User: How does an antibody hold a surface where greasy patches flank an acid and a base sitting side by side? The target is a DUF3846 domain-containing protein from Lentisphaerota.

Target sequence: MRGIKINPADRTITEVDVPNPNKSLQGLYDLIGCDLVQLVELDRGIILCCDEEGKLKPVTGAFTFFGNEELVIAGNAVILGGDASRFGKLHENIASFDMIVQWVAPEDVPEPKITLIPLAEERI

Starting Fv: VH: EVKLEESGGGLVQPGGSMKLSCATSGFTFEFLYIDWVRQSPEKGLEWVAEIESIFSGSATYYAESVKGRFTISRDDSKRRVYLQMNTLRAEDTGIYYCTGRIIFNYDVDYWGQGTLVTVSA VL: DVVMTQTPLSLPVSLGNQASISCRSSQSLVGLDGNNYLHWYLQKPGQSPKLLIYKASKRASGVPDRFSGSGSGTDFTLKISRVEAEDLGVYFCSQNFHFPNTFGSGTKLEIK

Folding the sequences together gives this model.
């Protein structure tokens, strides 16, 4: 299945073939370099697949779209088409993604937000 | 800020044709999604048609009620989107809004002032 | 098509009081990313609709904090904590998760 891989460590954007992503996430795990994938719908028909734990690991590179500081992706990502229920082919051109991706230095990546609700606070 | 201005509405007889125009400004046209949404007292707000951004390949989509009768198109050099409406029916009467949004950005959309289309014998 | 059901259809309220508007969808609006693709619009008299709340709970630019959205899946609520005269008009919910985009029938907010 045609997709686009973003590699922020190398600052490259390339076309990739993702093996059967609707049947197995293994192709995405291999291309991203993770064992837990997060899905982000960037727009209708455009799904970003990234490492859900990318900010919890040593960050070698990161990126965002349109300079959006609320969505900074650490590590490799793969963009596929489809919708929230089923992956499909990505039709967009690589050159189009070059215009909107901004690289983020590892030191500028926001810390991951982990929120715990302690049961003791609810009783106080 | 994206600005949208509709024009071309008016009175037309059933079975007639009309072409609406949407002038866009204030952002890079290549990244704009443009939709037509109409409003009538009987049906309220009703999505009509969309043309995707040039970035996304300019695919077009239509509501079932207008498919085969309406055609959405764009002129990139003029930064305009058009809605060609053929075989007009009384139920097509309403205020037609041109709406716009930027790709990857669901948190802002922009609406024009609307143009009135009246389909009456 | 996803049916968007708003209640009430008319909501008389005294200035300074809270208003609450419900929207229900015939299908879930939750994407794989966990977002709810439910949006609220306000159409003031003689004006076009303007985005008020997007993705169920996020205020659009320039929208006062007295407006808040909540809910998930199929059940959503818009609240106005202290109604002001400029808040009068018709409120619409909409969804853009399932093709085609659909709108609620509207709730007219008016002074008691």
């Amino acid at each position: 299945m045609r997709g686009i891989k973003i590699n922020p460590a190398d600052r490259t954007i390339t076309e990739v073939d993702v093996p059967n992503p609707n049947k197995s996430l293994q192709g995405l795990y291999d291309l991203i370099g993770c064992d837990l994938v997060q899905l982000v719908e960037l727009d209708r028909g455009i799904i970003l697949c990234c490492d859900e734990e990318g900010k919890l690991k040593p960050v070698t590179g990161a990126f965002t779209f349109f300079g959006n500081e609320e969505l900074v992706i650490a590590g490799n990502a793969v963009i596929l088409g489809g919708d929230a229920s089923r992956f499909g082919k990505l039709h967009e051109n690589i050159a189009s993604f070059d215009m909107i991706v901004q690289w983020v230095a590892p030191e500028d990546v926001p810390e991951p937000k982990i929120t715990l609700i302690p049961l003791a606070e609810e009783r106080i | 800020e994206v600005k949208l201005e509709e024009s071309g509405g008016g009175l037309v007889q059933p079975g007639g044709s009309m072409k609406l125009s949407c002038a866009t400004s204030g952002f890079t046209f290549e990244f704009l999604y443009i939709d037509w949404v109409r409003q009538s007292p009987e049906k309220g707000l009703e999505w009509v048609a969309e043309i995707e951004s040039i970035f996304s390949g300019s695919a077009t989509y239509y509501a079932e009620s207008v498919k085969g009768r309406f055609t959405i198109s764009r002129d990139d050099s003029k930064r305009r989107v058009y809605l060609q409406m053929n075989t007009l029916r009384a139920e097509d009467t309403g205020i037609y809004y041109c709406t716009g949004r930027i790709i990857f950005n669901y948190d802002v959309d922009y609406w024009g002032q609307g143009t009135l289309v009246t389909v009456s014998a | 098509d996803v049916v968007m059901t708003q209640t009430p259809l008319s909501l008389p309220v005294s200035l300074g009081n809270q208003a609450s508007i419900s929207c229900r969808s015939s299908q879930s609006l939750v994407g794989l990313d966990g977002n709810n693709y439910l949006h609220w619009y306000l159409q003031k008299p003689g004006q076009s609709p303007k985005l008020l709340i997007y993705k169920a709970s996020k205020r659009a630019s320039g929208v006062p904090d007295r407006f808040s959205g909540s809910g998930s899946g199929t059940d959503f609520t818009l609240k106005i904590s202290r109604v002001e005269a400029e808040d009068l008009g018709v409120y619409f919910c909409s969804q853009n998760f399932h093709f085609p985009n659909t709108f609620g029938s509207g709730t007219k907010l008016e002074i008691k």

Advisor: It has to cover the nonpolar patches while giving partners to the charges it buries, here D43 and R44. All structures and binding changes that follow are predictions, not measurements. H: and L: mark the binder's heavy and light chains, target residues have no prefix, and numbering is sequential along each chain.

User: Does L:L38->P + L:F97->L impair binding?

Advisor: No, it improves predicted binding and becomes the baseline. Position L:38 in CDR-L1 has no steady target contact either way, and leucine in CDR-L3 touches A84 as phenylalanine did. R44 gains contact with H:Y106 but loses its salt bridge to H:E52. These contacts don't clearly explain the gain.

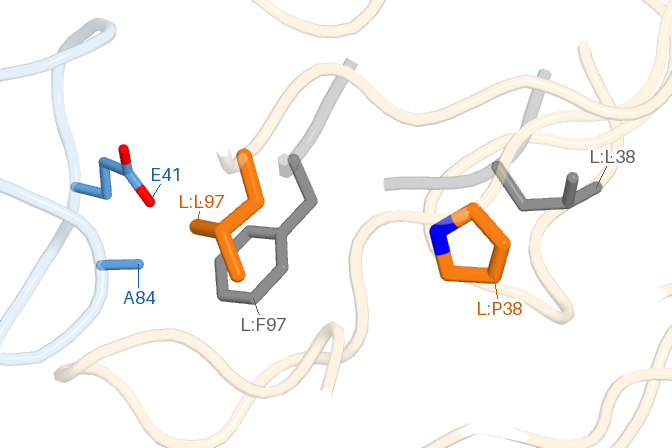
L:L38->P + L:F97->L with E41 and A84; in close-ups, old side chains are gray, new ones orange and target residues blue. Dashes in these pictures mark polar contacts in a single prediction; the text follows the consensus of the predictions, so the two can differ.

User: What is your best estimate for H:F31->Y?

Advisor: It weakens binding, by this estimate. The CDR-H1 phenylalanine lies against F66, M99 and I100. Tyrosine loses M99, and the H:I103 contact with F66 and H:Y106 contact with R44 also go. A hydroxyl probably fits this greasy patch poorly.

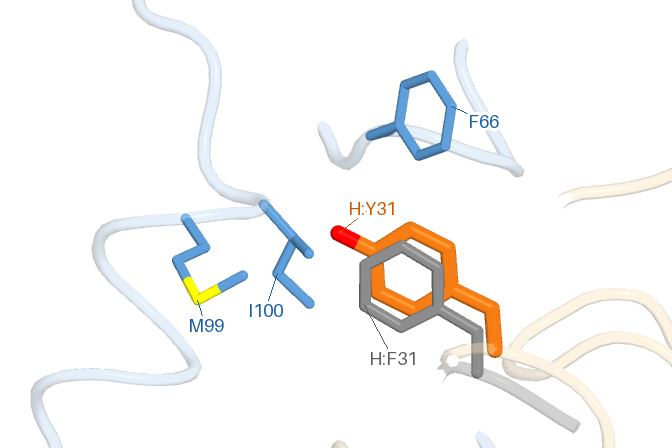
H:F31->Y with F66, M99 and I100.

User: Say whether H:F31->N + L:V30->G raises binding.

Advisor: It doesn't; predicted binding falls sharply, and the complex has no reliable arrangement. Asparagine replaces the ring with a small polar group, while glycine removes a CDR-L1 valine that only grazed A84. The lost ring is the likelier cause, though glycine could loosen its loop.

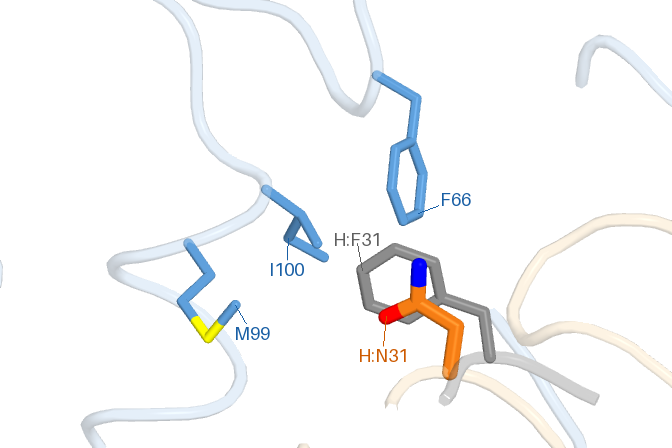
H:F31->N with F66, M99 and I100.

User: Before I order L:L32->D, does it hurt binding?

Advisor: Yes, predicted binding suffers badly. In the baseline, this CDR-L1 leucine nestles among I47, S85, R86 and F87, its backbone hydrogen-bonded to that of A84. The mutant cannot be placed with confidence. Burying a carboxylate there probably costs too much, even with R86 nearby.

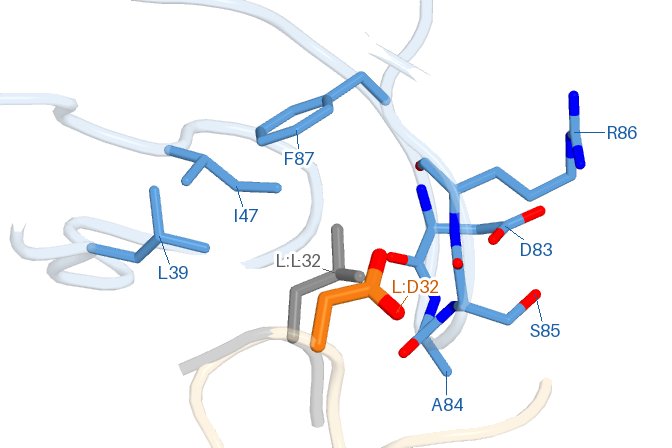
L:L32->D laid onto the baseline pose, with I47, A84, R86 and F87.

User: Summarise the consequence of H:I102->K + L:D33->F.

Advisor: Reduced binding is predicted. Lysine in CDR-H3 merely brushes D43, as isoleucine did. Phenylalanine removes the like-charge pairing of L:D33 with E41 and adds contacts with V40 and I47, but L:L32 loses R86. The ring may disturb its neighbour, though either swap could be responsible.

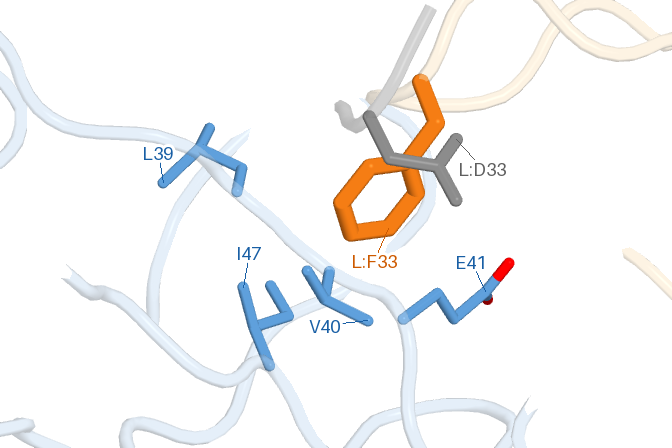
L:D33->F with L39, V40, E41 and I47.

User: Would H:F31->Y + H:R101->Q lose grip on the target?

Advisor: Yes, its modelled grip loosens greatly, leaving no dependable pose. H:R101 in CDR-H3 sits near the like-charged R44 but forms a salt bridge with D43, which neutral glutamine cannot. The tyrosine alone costs less, suggesting that this bridge matters.

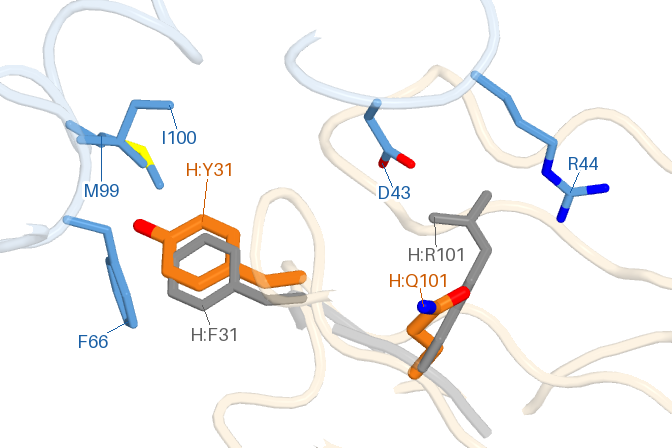
H:F31->Y + H:R101->Q with D43, R44, F66, M99 and I100.

User: Does H:F104->E + L:H98->F impair binding?

Advisor: Yes, severely, in a prediction that settles on no clear complex. H:F104 in CDR-H3 contacts L42, D43, I46, F65 and I100, and its backbone hydrogen-bonds to D43. Glutamate would put charge among greasy residues and beside an acid. That seems more damaging than replacing L:H98, which only skims A84, but the swaps aren't separated.

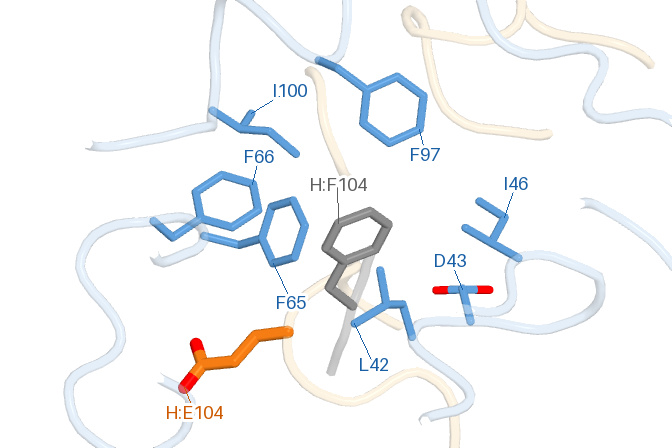
H:F104->E laid onto the baseline pose, with L42, D43, I46, F65 and I100.

User: Does H:F31->Y + H:F104->Y strengthen, weaken or preserve binding?

Advisor: It weakens it greatly, by this estimate, and the binding position becomes uncertain. Both rings sit in nonpolar surroundings that share I100. The drop exceeds that of H:F31->Y alone, so the second hydroxyl appears unwelcome too, at least in combination.

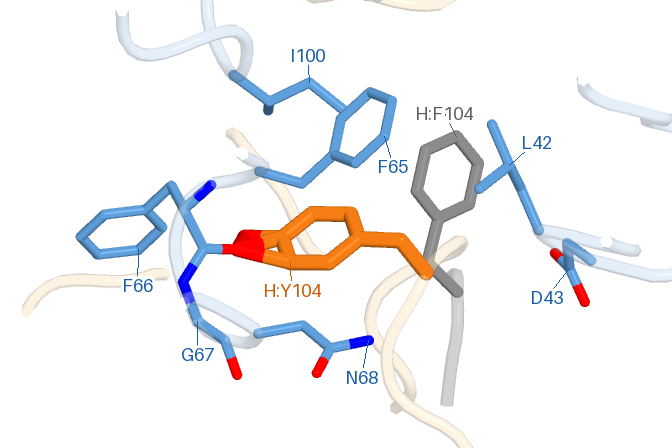
H:F104->Y with L42, D43, F65, F66 and I100.

User: Say whether L:L32->Q raises binding.

Advisor: It doesn't; the prediction is far weaker, without a trustworthy pose. Glutamine is neutral, so charge cannot be the whole problem with aspartate here. The pocket by I47 and F87 seems to want a nonpolar side chain.

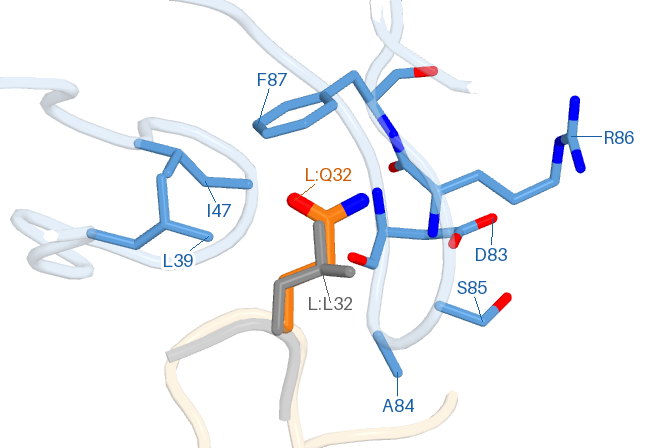
L:L32->Q laid onto the baseline pose, with I47, A84, R86 and F87.

User: Before H:F55->Y + L:N96->R goes on the order sheet, does it hurt?

Advisor: Yes, predicted binding suffers. In CDR-L3, arginine turns a faint touch on R44 into a backbone hydrogen bond and forms a salt bridge with D43. In CDR-H2, tyrosine keeps S96 and gains M99 but loses phenylalanine's contacts with E92, F97 and I100. H:F104 also loses its hydrogen bond to D43. This rearrangement may outweigh the new bridge.

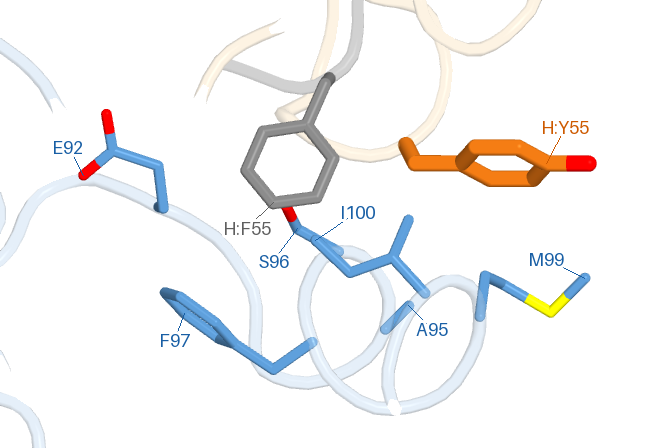
H:F55->Y with E92, S96, F97, M99 and I100.

User: Summarise what H:F31->T + H:S56->P does.

Advisor: Predicted binding is much reduced, and no convincing complex emerges. Threonine is too short to replace the ring on F66, M99 and I100, while proline in CDR-H2 removes serine's hydrogen bond to E92 and constrains the backbone. Either could explain the loss.

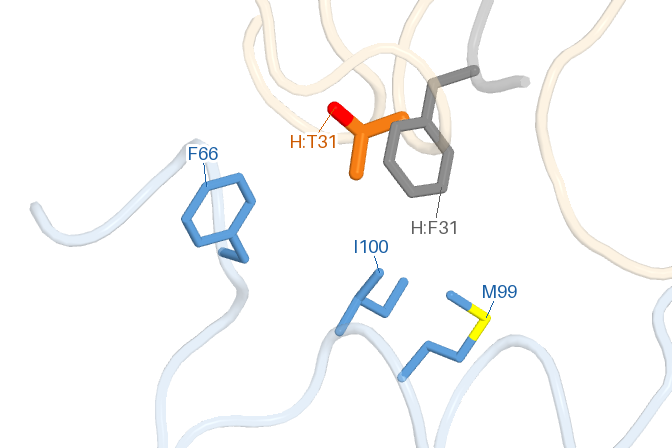
H:F31->T with F66, M99 and I100.

User: Would H:N105->Q + L:F99->L lose grip?

Advisor: No, its modelled grip tightens, making it the new baseline. H:N105 in CDR-H3 hardly reached L42, and glutamine makes no lasting contact. Leucine in CDR-L3 rests against R44 as phenylalanine did. Elsewhere, L:D33 gains V40 and a hydrogen bond to the E41 backbone, while H:F31 loses M99 and H:Y106 loses R44. The benefit may be indirect, and neither swap can claim it alone.

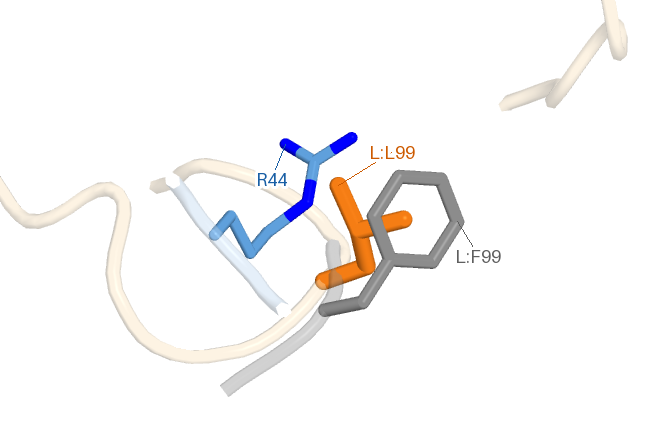
L:F99->L with R44.

User: Does H:F55->I + L:L32->Y impair binding?

Advisor: Yes, predicted binding is heavily impaired. Isoleucine keeps only S96, giving up E92, F97 and I100. Tyrosine keeps only A84, losing S85, R86, F87 and the backbone hydrogen bond. Both ends of the interface thin out together.

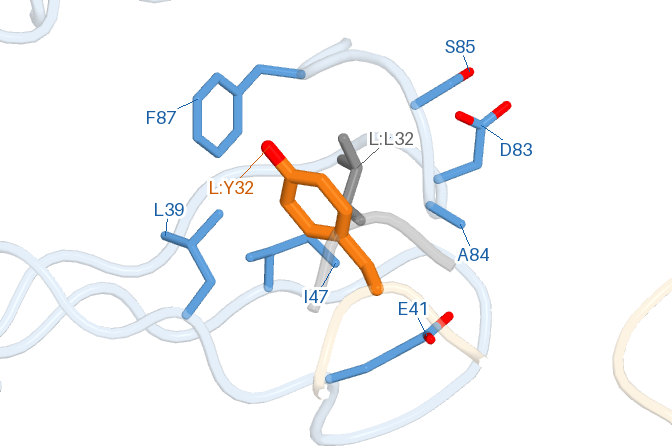
L:L32->Y with L39, I47, A84, S85 and F87.

User: And your estimate for L:L32->Y + L:N96->Y?

Advisor: Weaker binding, by this estimate. Here L:Y32 spreads across L39, I47 and D83 through F87, but trades the A84 backbone hydrogen bond for one to E41. L:Y96 adds a backbone hydrogen bond to R44, while H:Y106 loses D43 and L:L97 loses A84. The extra bulk may displace useful contacts.

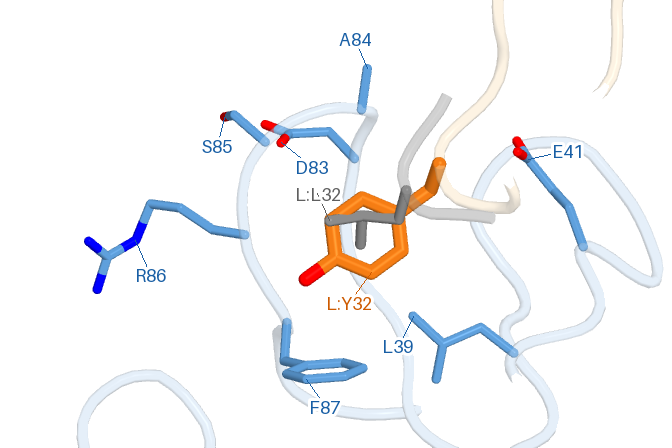
L:L32->Y with L39, E41, A84, R86 and F87.

User: Say whether L:L32->W raises binding.

Advisor: It doesn't; it lowers predicted binding. Tryptophan reaches beyond leucine's contacts to L39, E41, I47 and D83, yet L:D33 loses L39, L:Y37 loses E41 and H:F104 loses F66. Given the polar swaps as well, this pocket seems to select for both greasiness and size.

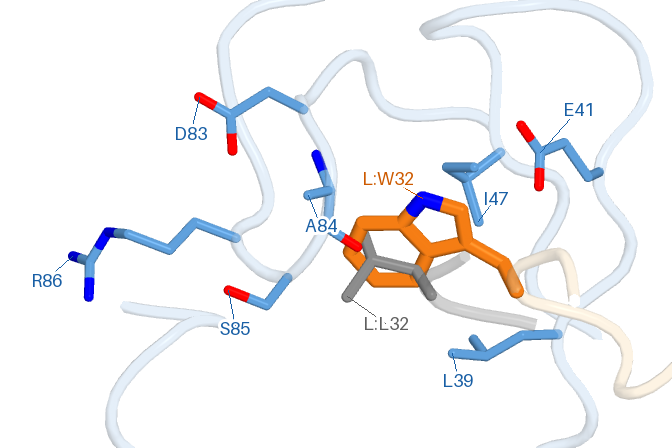
L:L32->W with L39, E41, I47, A84 and R86.

User: Before I order H:I102->F + L:L99->E, does it hurt?

Advisor: Yes, predicted binding suffers greatly. Like isoleucine, phenylalanine scarcely meets D43. Glutamate keeps leucine's contact with R44 and adds a salt bridge, so the contacts don't explain the drop. Stripping water from the acid or crowding CDR-H3 might.

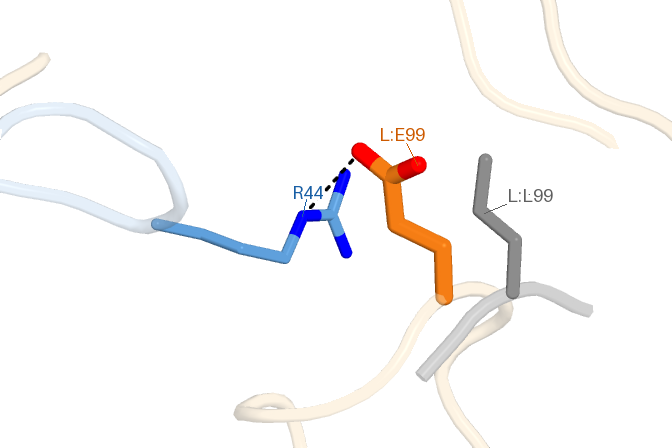
L:L99->E with R44.

User: Summarise the consequence of L:N96->R alone.

Advisor: Enhanced binding is predicted, and the swap is kept. Asparagine only brushed R44, whereas arginine bridges to D43, and H:F31 regains M99. This suggests H:F55->Y was the liability in the earlier pair, although the baseline has since changed.

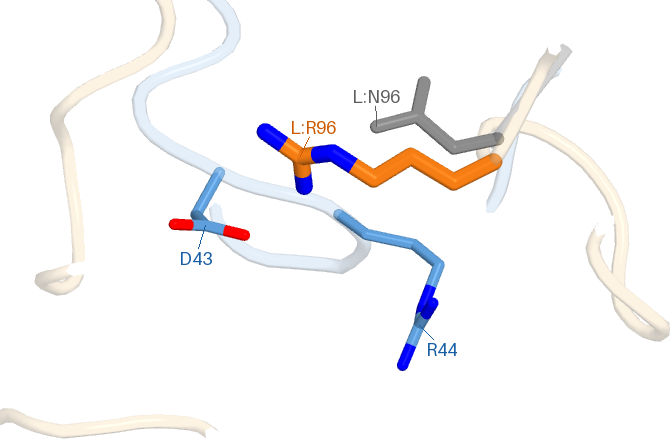
L:N96->R with D43 and R44.

User: Which design is best overall?

Advisor: That mutant, which carries L:L38->P + L:N96->R + L:F97->L + L:F99->L + H:N105->Q. It is predicted to bind far better than the start, with a confidently modelled interface.

Final Fv: VH: EVKLEESGGGLVQPGGSMKLSCATSGFTFEFLYIDWVRQSPEKGLEWVAEIESIFSGSATYYAESVKGRFTISRDDSKRRVYLQMNTLRAEDTGIYYCTGRIIFQYDVDYWGQGTLVTVSA VL: DVVMTQTPLSLPVSLGNQASISCRSSQSLVGLDGNNYPHWYLQKPGQSPKLLIYKASKRASGVPDRFSGSGSGTDFTLKISRVEAEDLGVYFCSQRLHLPNTFGSGTKLEIK

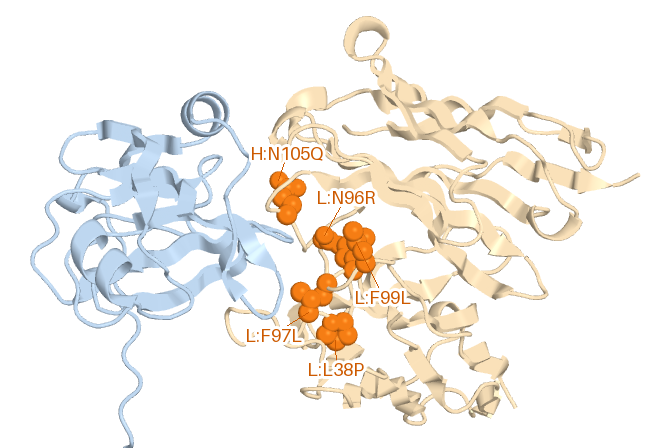
The final complex, target pale blue and binder pale orange, with side chains that differ from the start as orange spheres.

User: So what does this target want from a binder?

Advisor: The predictions favor phenylalanine at H:31, H:55 and H:104, covering the nonpolar surface formed by L42, I46, F65, F66, F97, M99 and I100. They favor leucine at L:32, between I47 and the A84–F87 stretch. Arginines at H:101 and L:96 pair with D43, H:E50 pairs with R44, and H:S56 and L:D33 hydrogen-bond to E92 and the E41 backbone. Leucines at L:97 and L:99 suit A84 and R44, though each arrived with another swap.

They disfavor hydroxyls on the three rings, smaller or polar replacements for them, and polar or bulky residues at L:32, with several of these lessons resting on paired swaps. Extra contacts or an extra salt bridge do not by themselves mean better predicted binding.